# Supplementary Note: Sequential Substitutions in a Nanobody Against a PepSY Domain-Containing Protein

The target was a PepSY domain-containing protein from Bacillaceae, possibly a single domain of it. The binder was a nanobody of 118 residues. Both chains are numbered sequentially from their first residue shown.

Target sequence: MNKKNTIIIACIAFSIGYLFRQQQDNKQYIKPEKALISVKESFQKKYEVSGSWIYMKPETFLKNDLQYEVYHGGITKFIDNQHVPYEFYIDAHTGTLIDMLPQHG

Starting binder sequence: QVQLVETGGGLVQPGGSLKLSCAASGSTFGIHIMGWYRQAPGKQRELVATMDTDGKIYSEDSVKGRFTISRDNAKNTVYLQMNSLKPEDTAVYYCNAMRLGPRPVDYWGQGTQVTVSS

Computed backbone of the complex, before any changes:
Amino acid sequence: MNKKNTIIIACIAFSIGYLFRQQQDNKQYIKPEKALISVKESFQKKYEVSGSWIYMKPETFLKNDLQYEVYHGGITKFIDNQHVPYEFYIDAHTGTLIDMLPQHG
Amino acid sequence: QVQLVETGGGLVQPGGSLKLSCAASGSTFGIHIMGWYRQAPGKQRELVATMDTDGKIYSEDSVKGRFTISRDNAKNTVYLQMNSLKPEDTAVYYCNAMRLGPRPVDYWGQGTQVTVSS
């Protein structure tokens, strides 16, 4: 096997490995604990936070016919002598708040 | 499921003291906001004092300095020490546990009567 064919095969294998790594990086999620901390800190600028939780695995969420991969969590505000619970949905790739709504038991 | 049982209510003179206990059974308490609410006749139920999972206390202004909430995790019990009691503190006192999570549930005890009168 000549040296030119060996070099060409090695370049193809490296290129395939690079593209595979690039595809894996596109599926990278932020850590759910960091997503929760970010939401909590943002809300603590305006409200007392008396509770929070987050599911550790992303889920699929539909809003306005767009599909997101999100973390589903909640934050409880203390306001007017009441603990008021909310749910939130955070983009699992960017940490952007997608939706937040009152929680009903 | 969580069951809450209040004890320690009764009749006391103004300036007196009572200690309420709320024993909990059936579930883990690391995910609940726990504490005390009260309801006087003809009034809405109001927060008295609650404690979150980190131990931070939230209380109504009229009871600050007089009422102290505490928790014994080993006994799954929440306490309300009530000092310097006034006639306006007369109410049924309820223990509450509010579970954090995707399906929040409020658990309530049956209540214990506190009457402050001469």

Structures and outcomes alike were computed, not measured: the effects described here are likely, but they remain unverified predictions from a structural model.

The site on the target combined strand residues (Ser50, Gly51, Ser52, Trp53, His72, Thr76, Phe78, His83, Pro85 and Glu87) with loop residues (Glu48, Val49, Tyr55, Asn81 and Gln103). In the starting binder, CDR1 contributed Ile33, which lay against target Ser50 and His83. Framework Leu47 touched target Phe78. In CDR2, Thr50 hydrogen-bonded to target His83, Lys56 formed a salt bridge with target Glu48, and Tyr58 spanned several target residues. CDR3 contributed Met98, Leu100, Gly101, Pro102 and Pro104, which ran from target His83 and Pro85 to Gly51, Trp53, Tyr55 and Gln103.

Each trial modified the running best, which was at first the starting binder.

## 1. Trial 1: Asp52Tyr

This CDR2 substitution replaced a small acidic side chain with a large aromatic one. Binder Asp52 had made only marginal contact with target Ser50. Under Asp52Tyr, predicted affinity for the target went down by a large margin, and the running best was kept. The model did not settle on a reliable placement for Tyr52, so its contacts could not be read. The new side chain's much greater size may have been hard to accommodate in this sequence.

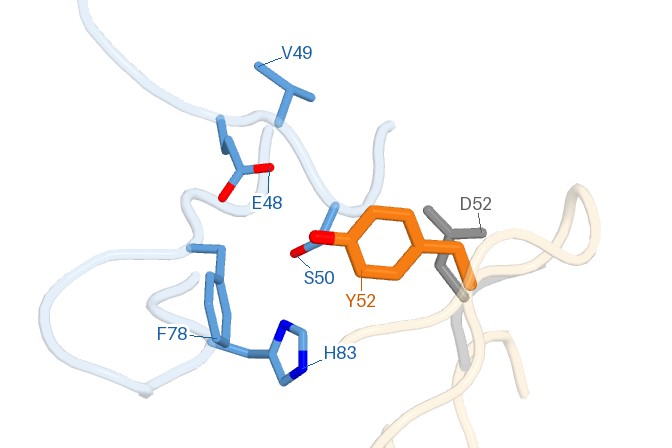
Asp52Tyr laid onto the earlier design's pose, with the old side chain in gray, the new one in orange, and target Glu48, Val49, Ser50, Phe78 and His83 in blue. These views use one predicted model apiece and draw its polar contacts as dashes; the text counts only contacts that most of the models share.

## 2. Trial 2: Pro104Ser

Pro104, in the binder's CDR3, had rested against target Gln103 and Gly105. Pro104Ser in the binder: by prediction, likely on par with the running best, which was retained. Ser104 still touched target Gln103 but no longer Gly105. A small polar side chain was apparently adequate beside polar Gln103.

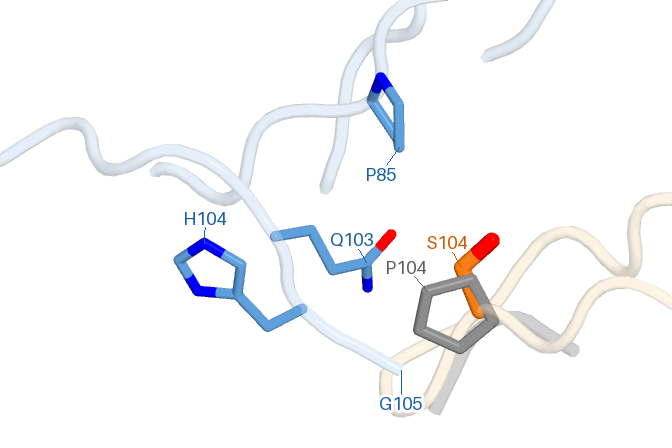
Pro104Ser in the binder, with target Pro85, Gln103, His104 and Gly105.

## 3. Trial 3: Thr50Asn + Pro102Ile

Binder Thr50 had contacted target His83 and hydrogen-bonded to it, while Pro102 in CDR3 had sat against target Trp53 and Tyr55. Here is what Thr50Asn + Pro102Ile did to this binder: it lowered predicted affinity greatly, and the running best stood. Neither new residue was placed with confidence. Asn is larger than Thr and Ile lacks proline's rigid ring, but the pair cannot show which change did the harm.

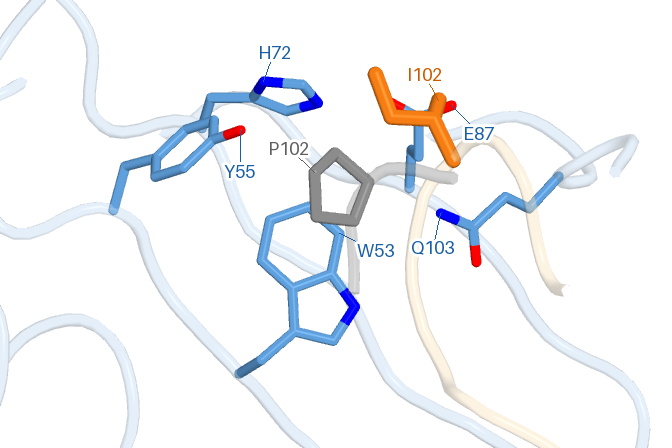
Pro102Ile laid onto the earlier design's pose, with target Trp53, Tyr55, His72, Glu87 and Gln103.

## 4. Trial 4: Leu100Trp + Gly101Val

Both substitutions enlarged neighboring CDR3 residues. Binder Leu100 had packed on target Gly51, and Gly101 had made a backbone hydrogen bond to target Gln103. With Leu100Trp + Gly101Val applied to the binder, binding was predicted to go down steeply, so the running best did not change. The model gave no dependable position for either residue. Added bulk is a plausible cause, though the two contributions cannot be separated.

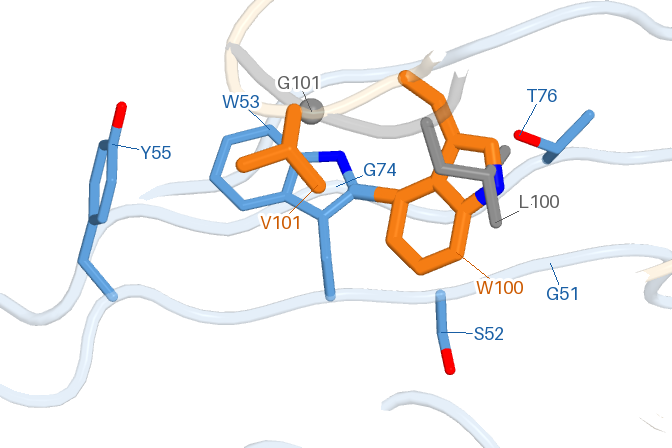
Leu100Trp and Gly101Val in the binder, with target Gly51, Ser52, Trp53, Tyr55, Gly74 and Thr76.

## 5. Trial 5: Pro104Gln

Here binder Pro104, which lay against target Gln103 and Gly105, was exchanged for a longer polar residue. Under Pro104Gln, predicted affinity for the target held steady, and the running best was retained. Gln104 kept both contacts. As with Ser104, an uncharged polar side chain appeared compatible with this edge of the site.

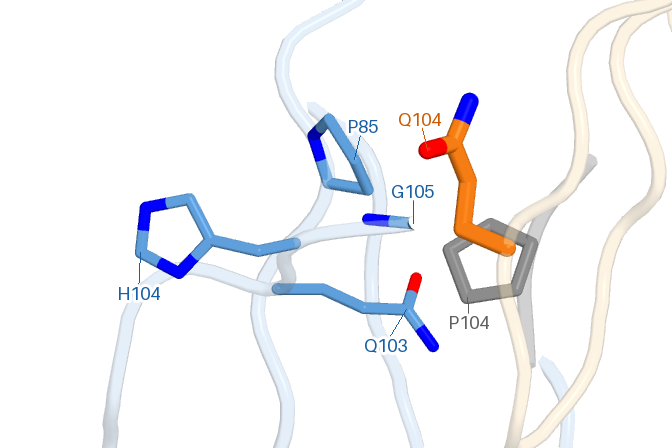
Pro104Gln in the binder, with target Pro85, Gln103, His104 and Gly105.

## 6. Trial 6: Tyr58Phe + Gly101Phe

Binder Tyr58 had touched target Glu48, Ser50, Phe78 and His83, and its side chain had hydrogen-bonded to the backbone of target Val49. Gly101 had offered its backbone hydrogen bond to target Gln103. Tyr58Phe + Gly101Phe in the binder: predicted to be likely a poorer binder than the running best, which remained in place. Phe58 kept the packing and also touched Val49, but without a hydroxyl it could not keep the hydrogen bond. Phe101 lay on target Trp53, its backbone bond to Gln103 was gone, and neighboring Pro102 lost both Trp53 and Tyr55. The trial does not divide the loss between the two substitutions.

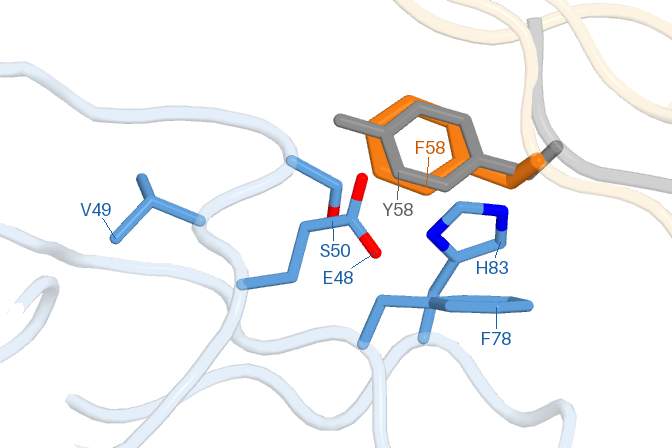
Tyr58Phe in the binder, with target Glu48, Val49, Ser50, Phe78 and His83.

## 7. Trial 7: Gly101Asn

This trial changed Gly101 alone, again putting at risk its backbone hydrogen bond to target Gln103. Here is what Gly101Asn did to this binder: it lowered predicted affinity by a wide margin, leaving the running best as it was. Asn101 had no trustworthy placement. Glycine has no side chain, so even a mid-sized one may have been too much here.

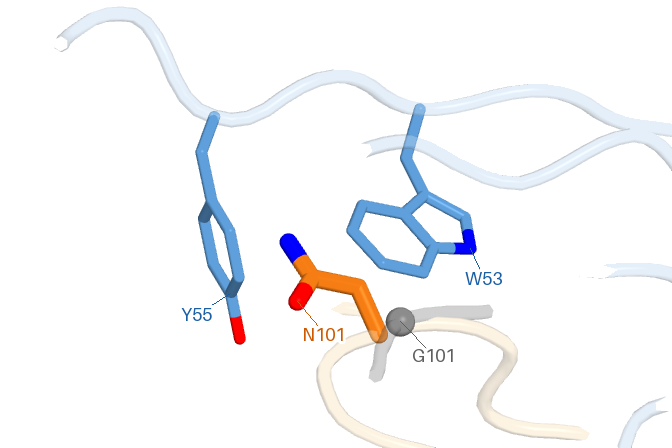
Gly101Asn in the binder, with target Trp53 and Tyr55.

## 8. Trial 8: Thr53Leu + Asp106Asn

Neither binder Thr53, in CDR2, nor Asp106, in CDR3, had held a steady contact with the target. With Thr53Leu + Asp106Asn applied, binding was predicted to go up, and this variant became the running best. The new residues made no steady contact either. The only recorded gain was binder Pro104 touching target Pro85, which hardly explains the result. The pair added a nonpolar side chain and removed a negative charge, and neither change can be credited alone.

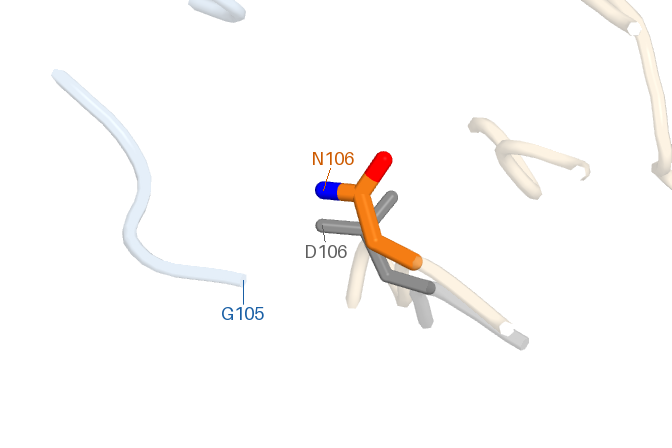
Asp106Asn in the binder, with target Gly105.

## 9. Trial 9: Leu100Phe

Binder Leu100 had packed on target Gly51. Under Leu100Phe, predicted affinity for the target went down markedly, and the running best was kept. Phe100 actually touched more of the target, reaching Ser50, Gly51 and Thr76, while binder Ile33 lost Ser50. The contacts do not account for so large a drop; the bulkier ring may have disturbed its surroundings.

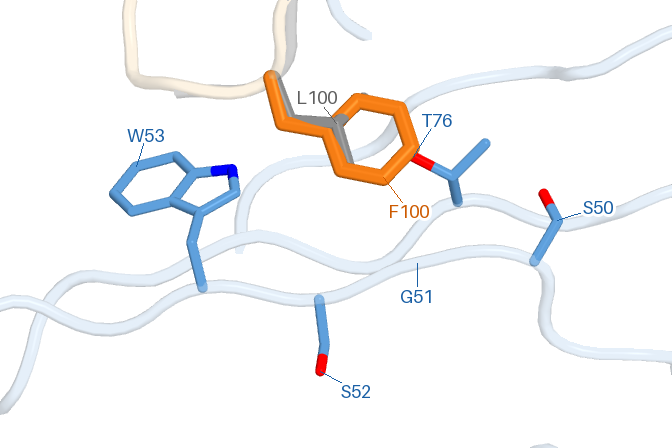
Leu100Phe in the binder, with target Ser50, Gly51, Ser52, Trp53 and Thr76.

## 10. Trial 10: Asp52Tyr

The substitution of Trial 1 was repeated, now in a binder carrying Leu53 and Asn106. Asp52 still made only slight contact with target Ser50. Asp52Tyr in the binder: predicted to be likely a better binder than the running best, which it replaced. Tyr52 hydrogen-bonded to target Glu48 and packed on Val49, Ser50, Phe78 and His83. Binder Ile33 gained target Thr76 and Thr50 gained Phe78, while Tyr58 gave up its contacts with Val49's backbone, Ser50 and His83. Exchanging an acid for an aromatic residue near acidic Glu48 is a reasonable explanation. The contrast with Trial 1 suggests that the background mattered, without showing which earlier change was responsible.

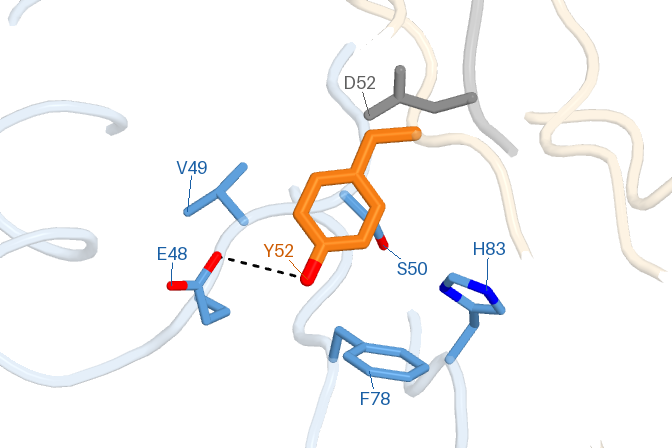
Asp52Tyr in the binder, with target Glu48, Val49, Ser50, Phe78 and His83.

## 11. Trial 11: Ile33Val + Tyr52Gly

Binder Ile33 now touched target Ser50, Thr76 and His83, and Tyr52 held the contacts just described. Here is what Ile33Val + Tyr52Gly did to this binder: it lowered predicted affinity severely, and the running best stood. Val33 retained only His83, and Gly52 touched nothing steadily. Tyr58 regained Glu48, Ser50 and His83, but binder Leu53 lost its backbone hydrogen bond with target Ser50 and its packing on Gly51. Both substitutions removed nonpolar surface, and their shares remain unresolved.

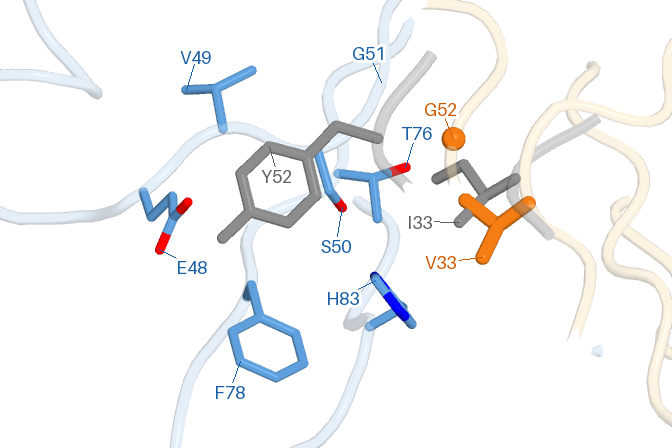
Tyr52Gly and Ile33Val in the binder, with target Glu48, Val49, Ser50, Gly51, Thr76, Phe78 and His83.

## 12. Trial 12: Thr50Met + Pro104Asp

Binder Thr50 had packed on target Phe78 and His83 and hydrogen-bonded to His83; Pro104 had touched target Gln103. With Thr50Met + Pro104Asp applied, binding was predicted to go down heavily, and the running best was unchanged. Neither new residue could be positioned reliably. Met is larger than Thr and cannot replace its side-chain hydrogen bond, while Asp brings a charge; the trial does not isolate either effect.

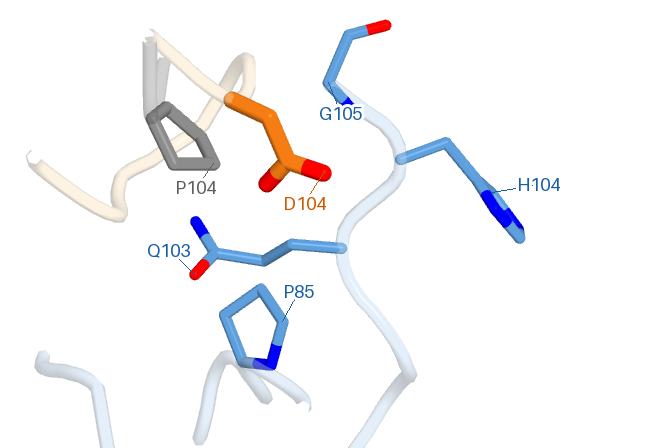
Pro104Asp laid onto the earlier design's pose, with target Pro85, Gln103, His104 and Gly105.

## 13. Trial 13: Tyr58Ile + Pro102Asn

Binder Tyr58 had packed on target Phe78 and hydrogen-bonded to Asn81. Pro102 had packed on target Trp53 and Tyr55, with a backbone hydrogen bond to Gln103. Under Tyr58Ile + Pro102Asn, predicted affinity for the target fell by a large amount, and the running best was retained. The placement of both residues was uncertain. Ile lacks tyrosine's ring and hydroxyl, and Asn is less suited to aromatic neighbors than proline, but the blame cannot be assigned.

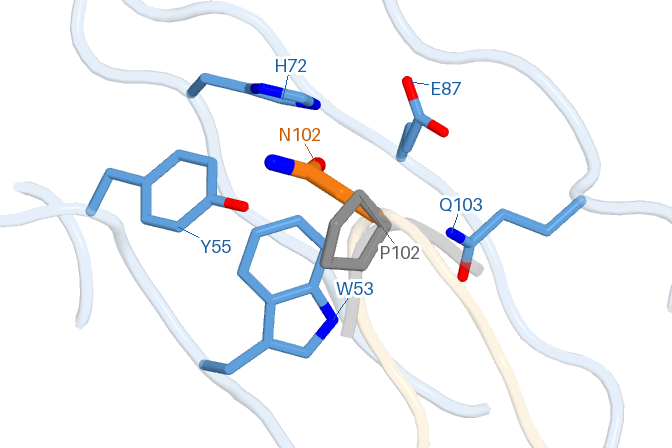
Pro102Asn laid onto the earlier design's pose, with target Trp53, Tyr55, His72, Glu87 and Gln103.

## 14. Trial 14: Tyr52Ser + Lys56Pro

Both CDR2 residues had engaged target Glu48, Tyr52 by a hydrogen bond and Lys56 by a salt bridge. Tyr52 had also packed on target Val49, Ser50, Phe78 and His83. Tyr52Ser + Lys56Pro in the binder: predicted to be likely a poorer binder than the running best, which was kept. Ser52 only grazed target Ser50, and Pro56 had no steady contact. Binder Ile57 gained Glu48, Ser50 and Phe78, but Leu53 lost both Ser50 and Gly51. Losing an aromatic ring and a positive charge beside an acidic residue fits the decline, in unknown proportions.

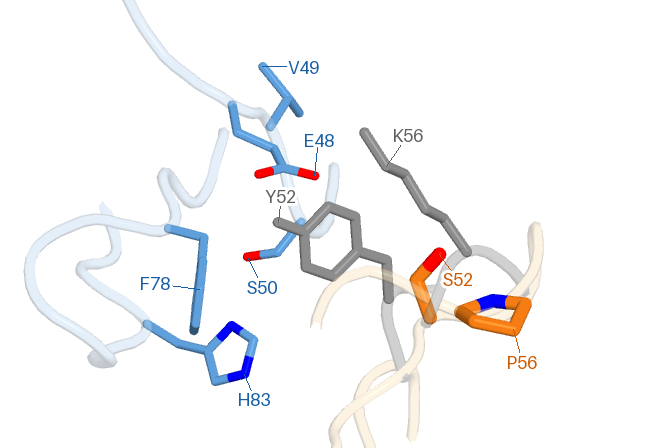
Tyr52Ser and Lys56Pro in the binder, with target Glu48, Val49, Ser50, Phe78 and His83.

## 15. Trial 15: Met98Phe + Arg103His

In CDR3, binder Met98 had packed on target Pro85, and Arg103 had made slight contact with target Gln103. Here is what Met98Phe + Arg103His did to this binder: it raised predicted affinity, and the variant became the running best. Phe98 touched both His83 and Pro85, whereas His103 remained marginal. Binder Ile31 and Leu100 gained target Trp53, and Tyr52 lost His83. An aromatic residue plausibly suits His83 and Pro85, though the paired change leaves its share unproven.

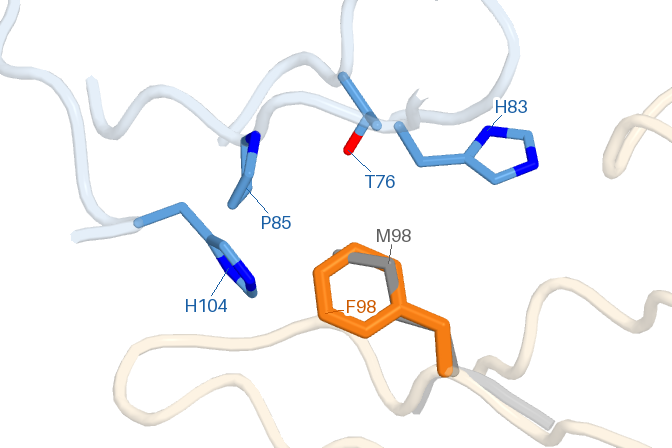
Met98Phe in the binder, with target Thr76, His83, Pro85 and His104.

## 16. Trial 16: Leu53Tyr

Binder Leu53 had shared a backbone-to-backbone hydrogen bond with target Ser50 and packed on Gly51. With Leu53Tyr applied, binding was predicted to go down strongly, and the running best did not change. Tyr53 kept both interactions. Elsewhere, binder Ile31 lost target Trp53 and Phe98 lost His83, while Tyr52 gained His83 and Pro104 gained Gly105. The larger side chain may have unsettled these neighbors.

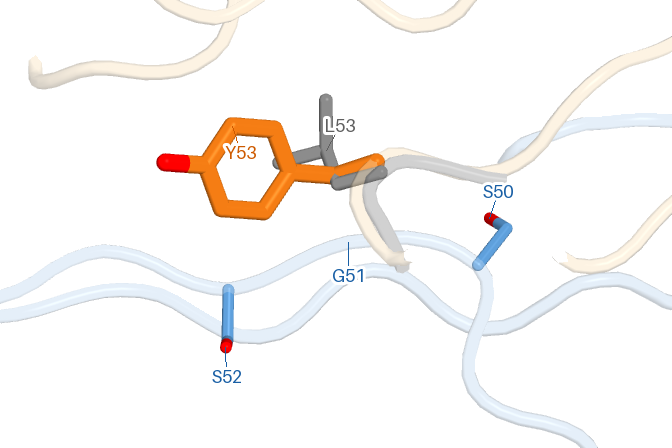
Leu53Tyr in the binder, with target Ser50, Gly51 and Ser52.

## 17. Trial 17: Tyr52Asp

This substitution restored the starting residue at position 52. Binder Tyr52 had hydrogen-bonded to target Glu48 and packed on Val49, Ser50 and Phe78. Under Tyr52Asp, predicted affinity for the target went down drastically, and the running best was retained. Asp52 touched only Ser50. Binder Asp54 gained a salt bridge with target Lys40 and Tyr58 gained Glu48, but Ile31 lost Trp53, Ile33 lost Thr76, and Leu53 lost its hydrogen bond with Ser50. A negative charge near Glu48, in place of an aromatic ring, is a likely cause.

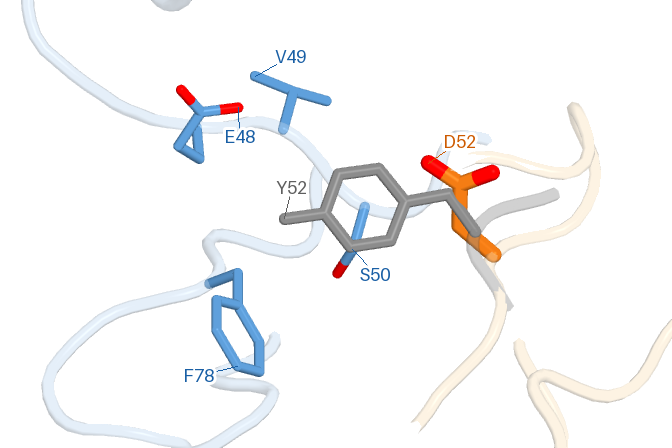
Tyr52Asp in the binder, with target Glu48, Val49, Ser50 and Phe78.

## 18. Trial 18: Leu53Phe

Binder Leu53 again began with its backbone hydrogen bond to target Ser50 and its packing on Gly51. Leu53Phe in the binder: predicted to be likely a much poorer binder than the running best, which stayed in place. Phe53 kept the hydrogen bond but lost Gly51, and binder Ile31 and Leu100 both lost target Trp53. As with Tyr53, the bulk of an aromatic ring is a plausible cause.

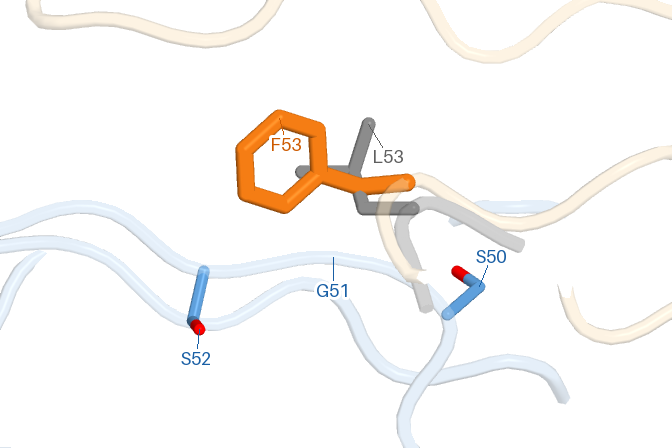
Leu53Phe in the binder, with target Ser50, Gly51 and Ser52.

## Final design

The overall best was the variant from Trial 15, which carried Asp52Tyr, Thr53Leu, Met98Phe, Arg103His and Asp106Asn relative to the start. It was predicted to bind far better than the starting binder, with a confidently modelled interface.

Final binder sequence: QVQLVETGGGLVQPGGSLKLSCAASGSTFGIHIMGWYRQAPGKQRELVATMYLDGKIYSEDSVKGRFTISRDNAKNTVYLQMNSLKPEDTAVYYCNAFRLGPHPVNYWGQGTQVTVSS

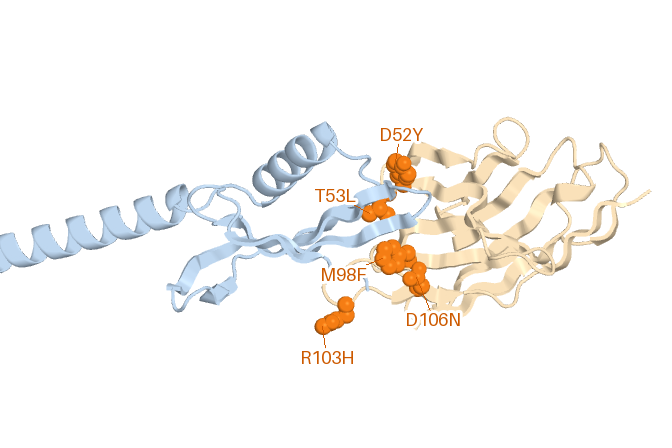
The whole final complex, with the target in pale blue, the binder in pale orange, and the side chains that differ from the start as orange spheres.

## What this target wants from a binder

The predictions favor a CDR2 that meets target Glu48 with a hydrogen-bonding aromatic residue and a positive charge. Tyr52 served best once Leu53 and Asn106 were present; Gly, Ser and Asp in its place all accompanied losses, though only Asp was tested alone. Lys56 supplied the salt bridge, and its value is inferred from a paired trial. At position 53, Leu was favored over Tyr and Phe, so added aromatic bulk is best avoided there. Keeping Thr50 beside target His83 and Tyr58 beside Phe78 and Asn81 also looks prudent, although their replacements were tested only in pairs.

In CDR3, the predictions favor Gly at position 101, where every larger residue tried came with a loss, and Leu at position 100 rather than Phe. Pro102 appears suited to target Trp53 and Tyr55, and Phe98 to His83 and Pro85, but both lessons rest on paired changes. Position 104 was more forgiving: Ser and Gln matched Pro, while Asp failed only in company with Thr50Met. In CDR1, Ile33 is a sensible nonpolar choice against Ser50, Thr76 and His83, with the same caution about paired evidence.